The starting design is a 92-residue minibinder that lies with its fourth and fifth helices against a helix-turn-helix transcriptional regulator from Veillonella. Every structure and binding outcome here is a computed prediction, with no affinity measurement behind it.

Target sequence: MEKYNILKSYIVRAGYTQSSLASQVDMSRSSMTLKLNNKSPFTADDMAKIRDVLSDKLGYTLTIDELFF

Starting binder: SRRERKREEVERLIDEFARKFKELGKIIDARELKKFFKELLEEEDEAIVKAKFSELAKSFRSSLEKAGYSERKIDEVISFLIRVANILLSED

Predicted complex (target, then binder):
Amino acid sequence: MEKYNILKSYIVRAGYTQSSLASQVDMSRSSMTLKLNNKSPFTADDMAKIRDVLSDKLGYTLTIDELFF
Amino acid sequence: SRRERKREEVERLIDEFARKFKELGKIIDARELKKFFKELLEEEDEAIVKAKFSELAKSFRSSLEKAGYSERKIDEVISFLIRVANILLSED
Repeated sequence: MEKYNILKSYIVRAGYTQSSLASQVDMSRSSMTLKLNNKSPFTADDMAKIRDVLSDKLGYTLTIDELFF
Repeated sequence: SRRERKREEVERLIDEFARKFKELGKIIDARELKKFFKELLEEEDEAIVKAKFSELAKSFRSSLEKAGYSERKIDEVISFLIRVANILLSED
């Protein structure tokens, strides 16, 4: 699975698992898994929350463009 | 056909975009966007499709930032492009 490789790399770099990231953005573990496996779409709100959580943890600004394409 | 279903879904999404983001019509031309996506439907190389969407997203972001739009508005526009890209690249 090559979808979201950049996003997944940032999740690991920030020190999260998919499960702990889901908790940080008020998303269920199963919903996050479906979305990361391209079985359900991320909403605009999902993308913004994930971007903000990762940016805050890493200490620099990310865009949804670079995370979700 | 599968390609025709994707085309119809993309056209519906662009019509939705035109309604939802009517104020952006001077910056983003829905007819040119439909033409762009129609051309990408014929592209078989997924890496080229992804690259062209990334380019488009950067261009839209730049134009919207220059026009003074908030990051929230930009996120709404970019997430729409991501939805269309997902349809074009879907296997099912």

On helix 4, binder F53 and A57 rest against target F69, with A57 also touching D65, while R61 lies along target T63 and forms a salt bridge with D65. Helix 5 supplies the rest. Its E71 and D75 both pair with target R51, D75 and I78 lean on I64, and S79 sits against A44. Farther along, binder I82 meets target M47, F68 and F69, A85 touches F69, and N86 hydrogen-bonds to K3.

## Round 1: D75L+S79E

D75L+S79E is predicted to impair binding severely. Binder D75 had paired with target R51 and touched I64, and S79 had rested on A44, but the variant cannot be placed reliably on the target. Leucine cannot form the salt bridge, and glutamate adds bulk and charge at a close contact. Either could be responsible.

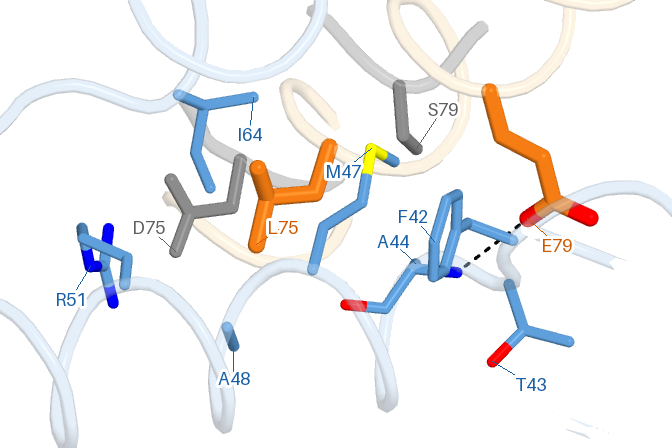
D75L+S79E near target A44, M47, R51 and I64, with old side chains gray, new ones orange and target residues blue. Throughout, dashed lines are the polar contacts of just the one model drawn; the discussion ignores those that don't recur across predictions.

## Round 2: E71R

E71R is predicted to be neutral. Binder position 71 gives up its salt bridge with target R51 for one with D52, which leaves the new arginine close to R51's like charge. Binder K50 and L89 reach target F69, while A57 and I82 leave it and D75 leaves I64. Gains and losses may cancel, and the starting design remains the running best.

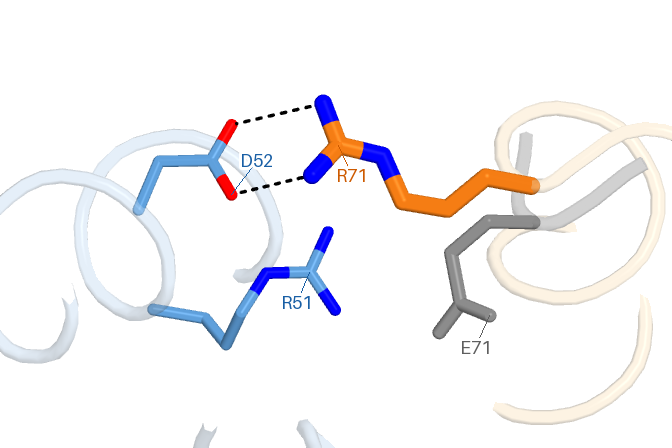
E71R beside target R51 and D52.

## Round 3: I82Y

With I82Y, predicted affinity rises. The tyrosine keeps the isoleucine's contacts with target M47, F68 and F69, extends to Y4 and F42, and hydrogen-bonds to Y4 and the F42 backbone. A ring tipped with a hydroxyl seems well matched to this hydrophobic pocket with polar groups at its edge. Binder I78 and L81 also settle onto F69, although S79 eases away from A44. I82Y is carried forward.

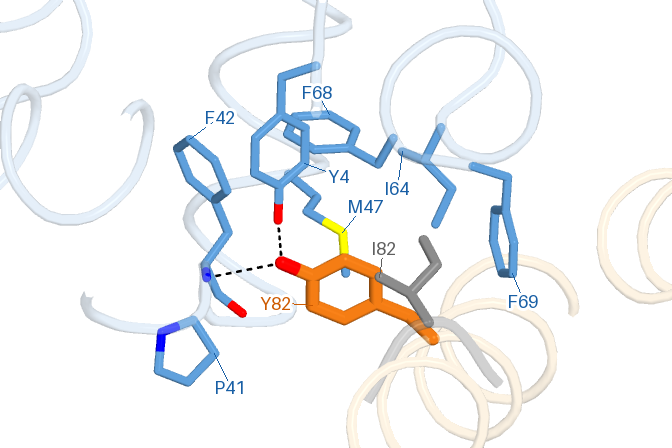
I82Y among target Y4, F42, M47, F68 and F69.

## Round 4: S79E

S79E on its own is strongly disfavored by the calculation. The binder's serine only grazed target A44, M47 and I64. Glutamate presses against A44 and M47 without finding a charged partner, and binder I78 loses its hold on I64. In this background, the longer side chain may disturb the seating of helix 5.

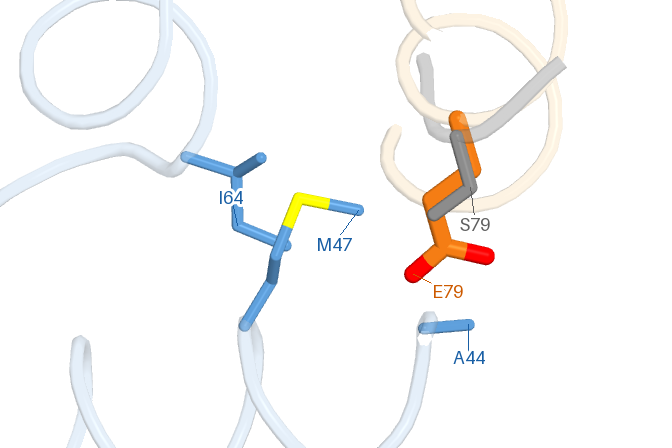
S79E against target A44, M47 and I64.

## Round 5: E71R

Now tested alongside Y82, E71R is predicted to improve binding. The arginine again switches from target R51 to a salt bridge with D52, still near R51's positive charge. This time the losses seen in round 2 do not appear, and binder A57 and S79 gain contact with target D65 and A44. Perhaps Y82 steadies the helix enough for the new pairing to pay off. E71R joins the running best.

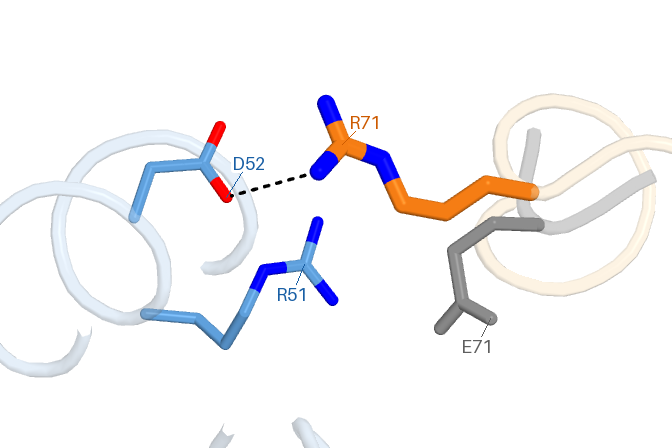
E71R with target R51 and D52.

## Round 6: Y82F

Predicted affinity falls sharply with Y82F. The binder's ring still contacts target Y4, M47, F68 and F69, but the hydrogen bonds to Y4 and the F42 backbone disappear, as does the packing against F42. Since only the hydroxyl is removed, this is good evidence that the modelled pocket rewards that polar tip.

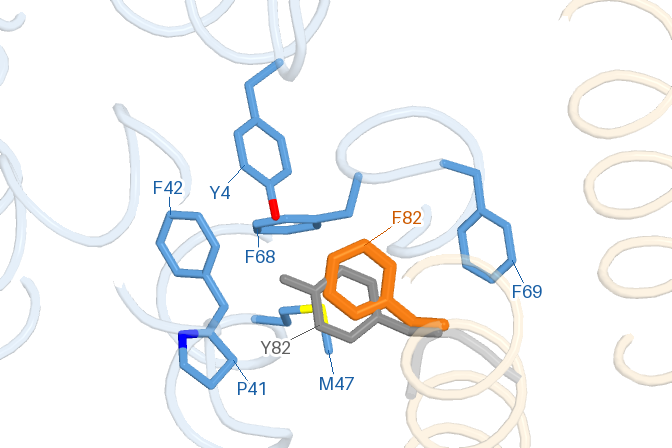
Y82F surrounded by target Y4, F42, M47, F68 and F69.

## Round 7: E8R

E8R leaves predicted binding essentially unchanged. This position is on binder helix 1, where neither side chain makes a lasting contact with the target, so the charge reversal has little to act on. E8 stays.

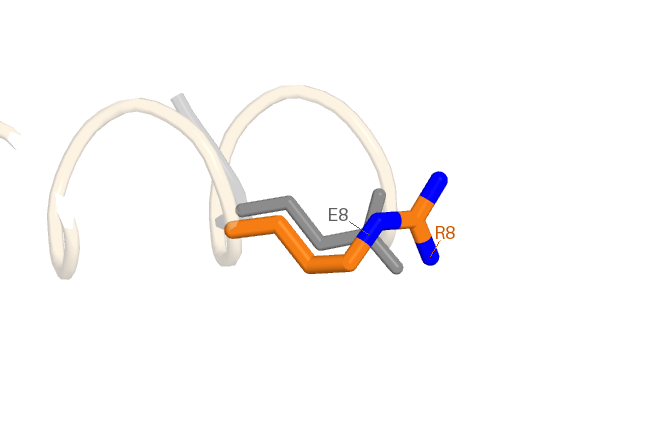
E8R, with no target residue near enough to draw.

## Round 8: I78R+Y82Q

I78R+Y82Q is predicted to be highly deleterious. Binder I78 had covered target I64, D65 and F69, and Y82 had filled the neighboring pocket; without them, no dependable binding arrangement emerges. Arginine brings charge to a largely hydrophobic contact and glutamine lacks the ring, but their effects cannot be separated.

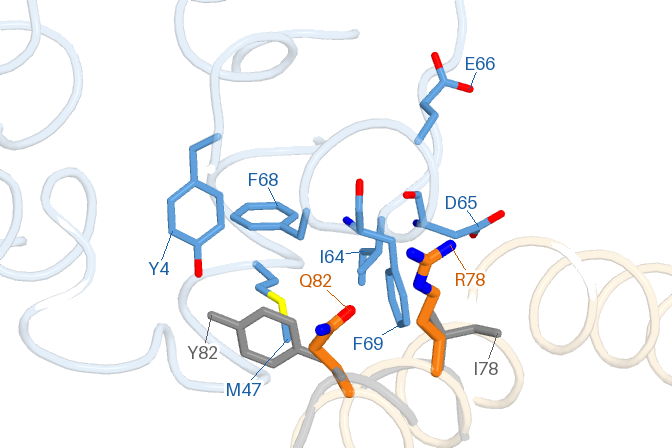
I78R+Y82Q laid onto the earlier design's pose, near target Y4, M47, I64, D65, F68 and F69.

## Round 9: F53M

The calculation favors F53M. On binder helix 4, the phenylalanine had packed against target F69, whereas methionine merely brushes it. A flexible side chain might relieve crowding, but the contacts do not explain the gain. F53M is kept.

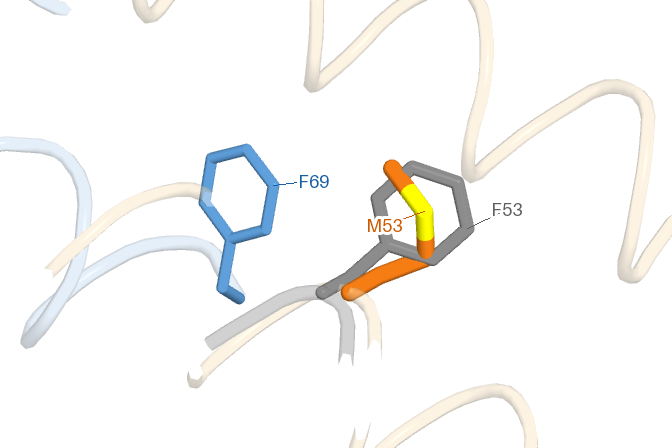
F53M next to target F69.

## Round 10: R83F+A85Q

R83F+A85Q causes a large drop in predicted affinity. The binder adopts a different pose, in which position 83, previously without a steady partner, lays its new ring along target N38, K39, S40 and P41 and makes a backbone hydrogen bond to N38. Position 85 loses its faint contact with target F69. An exposed aromatic may invite a competing arrangement, though this pair does not isolate the cause.

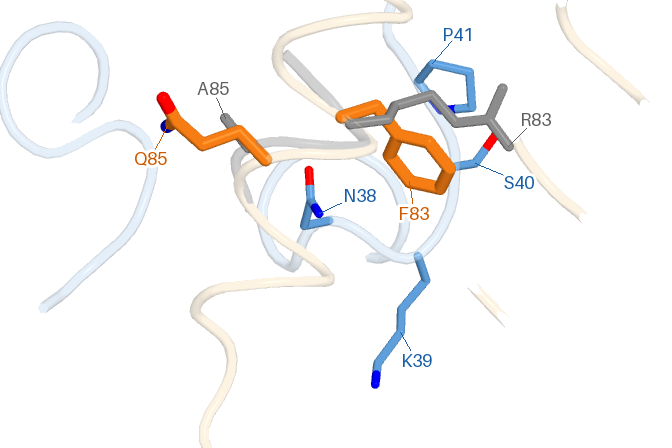
R83F+A85Q, with the old binder laid onto the new pose, beside target N38, K39, S40 and P41.

## Round 11: S54K+I78L

S54K+I78L is predicted to be beneficial. Binder S54 scarcely reached target F69, while lysine lies against both F69 and E66, its long aliphatic stem and positive tip plausibly suiting an aromatic beside an acid. Leucine at 78 keeps target I64 but relinquishes D65 and F69. Binder R61 also no longer sits near the like charge of target R51. Neither substitution can be credited alone, and both are carried forward.

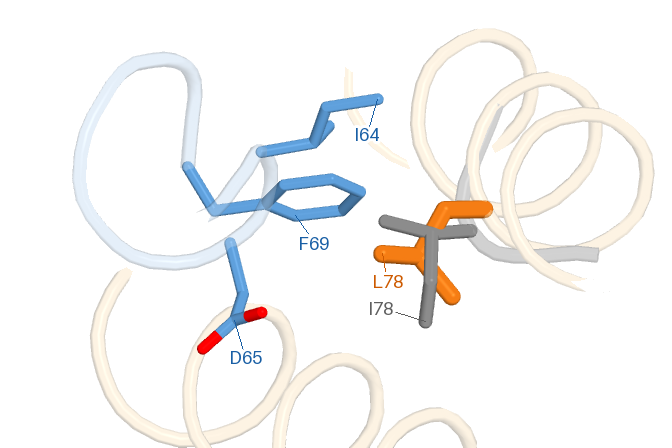
I78L near target I64, D65 and F69.

## Round 12: K73T

K73T makes no appreciable difference to predicted affinity. Although on binder helix 5, neither residue engages the target consistently. Binder K54 slips off target E66, suggesting that this contact is dispensable. The running best keeps K73.

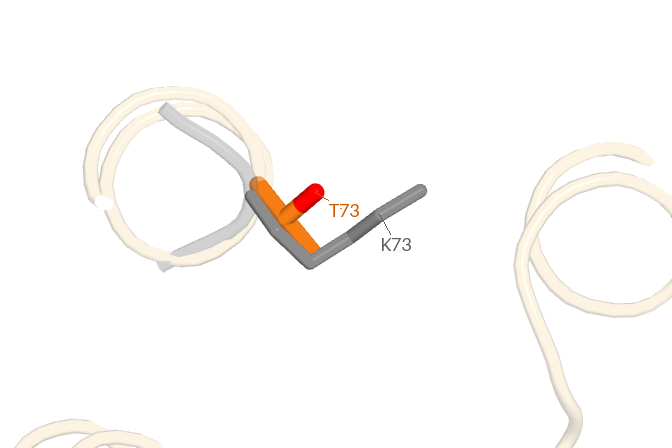
K73T, with no target residue within drawing range.

## Round 13: S79E

In the current background, S79E is predicted to be neutral. Where the binder's serine touched target A44, glutamate contacts T43, A44 and M47 and hydrogen-bonds to the A44 backbone. That bond, absent in round 4, may offset the cost of fitting a carboxylate here. The intervening substitutions appear to have made glutamate tolerable, but S79 is retained.

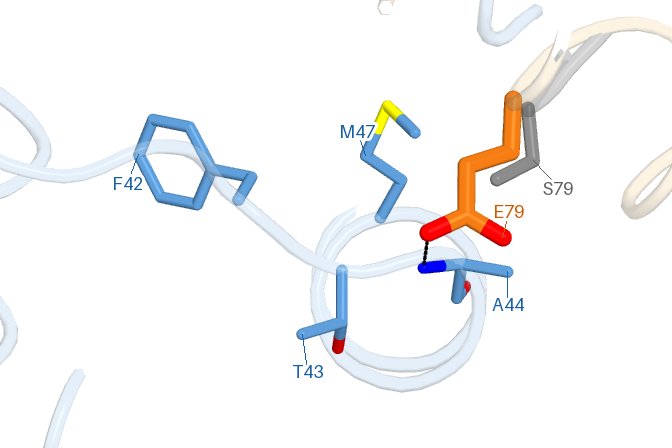
S79E alongside target F42, T43, A44 and M47.

## Round 14: S70P

The calculation is indifferent to S70P. This residue lies in the binder loop leading into helix 5 and has no stable target contact before or after. The loop apparently accommodates proline's rigidity, and the running best is unchanged.

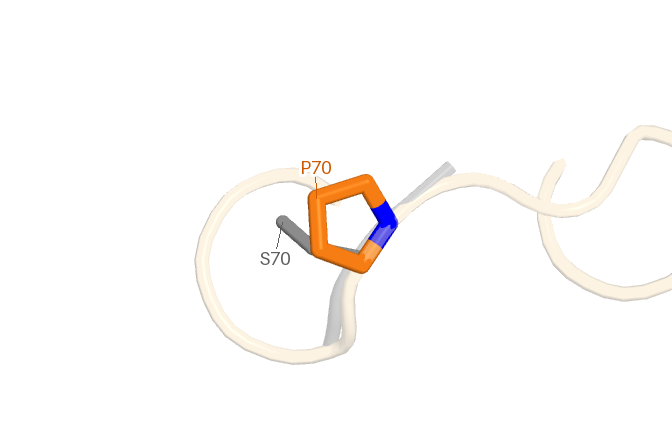
S70P, with no target residue close enough to show.

## Round 15: A85Q

Predicted affinity holds steady with A85Q. Glutamine turns the binder alanine's glancing contact with target F69 into fuller packing, to no evident benefit, so it is not adopted. This casts suspicion on R83F in round 10, although the background has since changed.

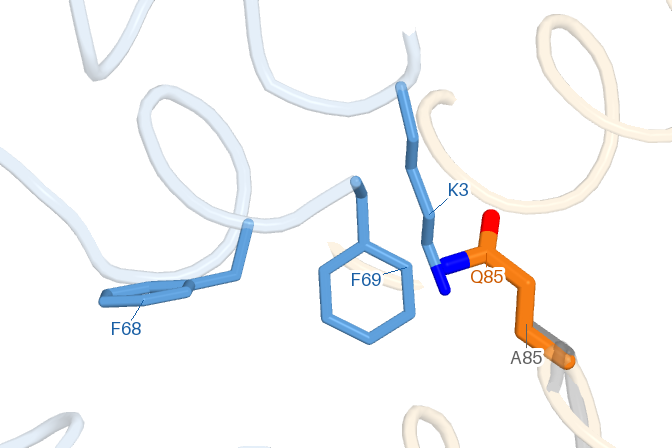
A85Q near target K3, F68 and F69.

## Round 16: K66A

K66A is neither favored nor disfavored by the calculation. The lysine on binder helix 4 has no persistent target partner, nor does alanine, so trimming it probably costs the interface nothing. K66 remains.

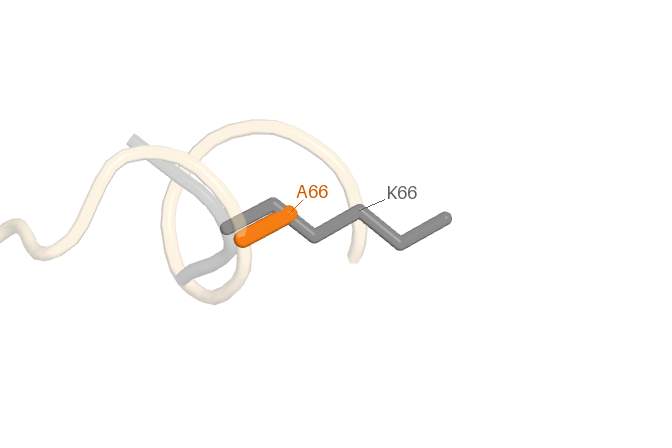
K66A, with no target residue nearby to draw.

## Round 17: S59A

S59A is also predicted to be neutral and is not kept. Alanine generally suits a helix better than serine, but neither holds a target contact from this spot on binder helix 4.

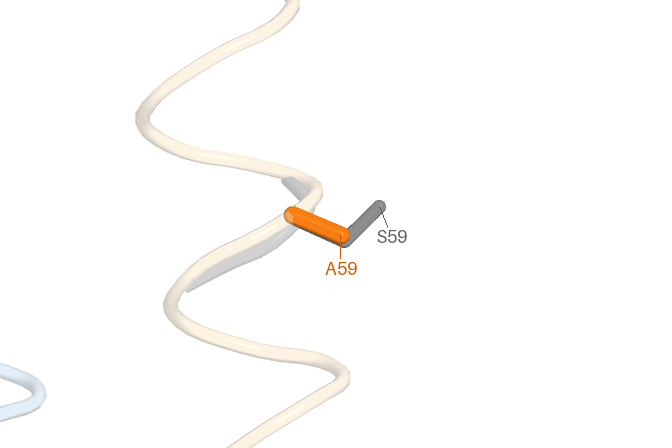
S59A, with no target residue in drawing distance.

## Round 18: L78Y

With L78Y, predicted binding stays about level. Tyrosine keeps the leucine's contact with target I64 and adds packing and a hydrogen bond to D65. Meanwhile, binder R61, D75 and S79 lose their packing against target D65, I64 and A44, respectively. The larger ring seems to gain about as much as it displaces, and L78 stays.

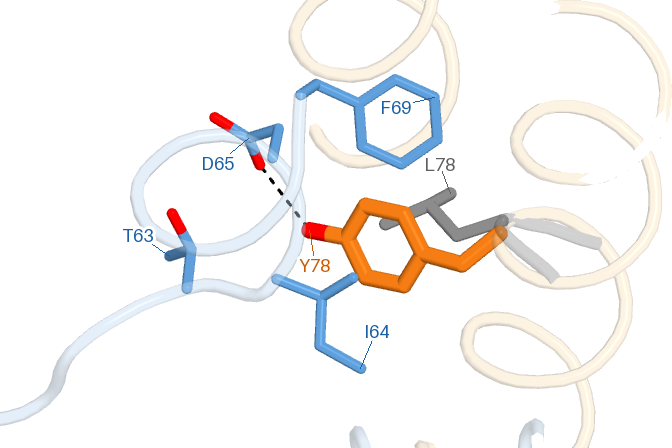
L78Y among target T63, I64, D65 and F69.

## Round 19: D75E

D75E is predicted to impair binding. The binder's salt bridge with target R51 survives, but position 75 no longer rests on I64, and S79 leaves A44. The shorter aspartate may hold the helix in a better position. Those same contacts were lost without net penalty in round 18, however, where new ones may have compensated.

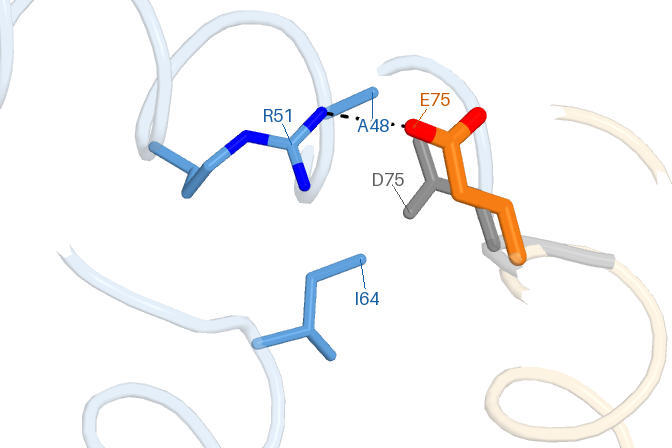
D75E beside target A48, R51 and I64.

## The resulting design

The overall best is the design from round 11, carrying F53M+S54K+E71R+I78L+I82Y. Its interface is modelled with confidence, and its predicted binding is far better than that of the start.

Final binder: SRRERKREEVERLIDEFARKFKELGKIIDARELKKFFKELLEEEDEAIVKAKMKELAKSFRSSLEKAGYSRRKIDEVLSFLYRVANILLSED

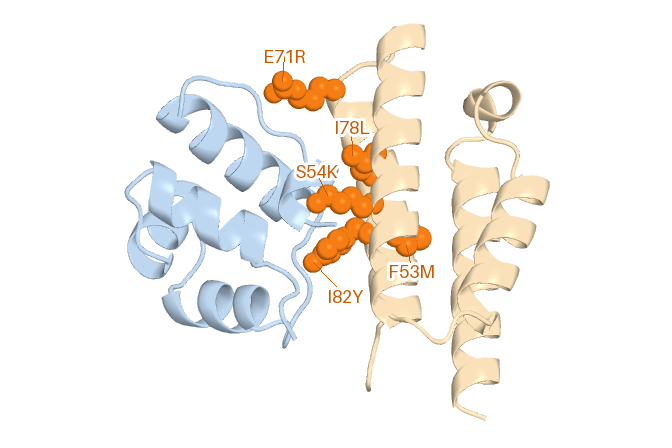
The whole final complex, with the target pale blue, the binder pale orange and side chains that differ from the start as orange spheres.

The predictions most clearly favor tyrosine at binder position 82, with its ring against target M47, F68 and F69 and its hydroxyl bonding to Y4 and the F42 backbone. Around it, they favor nonpolar cover for target I64 and F69, supplied by binder L78 for the former and A57, L81 and K54 for the latter. Isoleucine and tyrosine also fit at 78, and methionine is preferred to phenylalanine at 53.

The charged edge calls for a short acid at binder 75 facing target R51 and, with Y82 in place, arginine at 71 facing D52. Binder R61 pairing with target D65 and N86 bonding to K3 persist from the start, though neither was tested by substitution. A small residue at 79 is the safer choice against target A44, since glutamate is at best neutral.

The calculations argue against removing the hydroxyl at 82 or lengthening the acid at 75 and, less certainly because they were tested only in pairs, against leucine at 75, arginine at 78, glutamine at 82 or an exposed aromatic at 83. The substitutions tried at binder positions 8, 59, 66, 70 and 73, which lack steady target contacts, offer no predicted gain.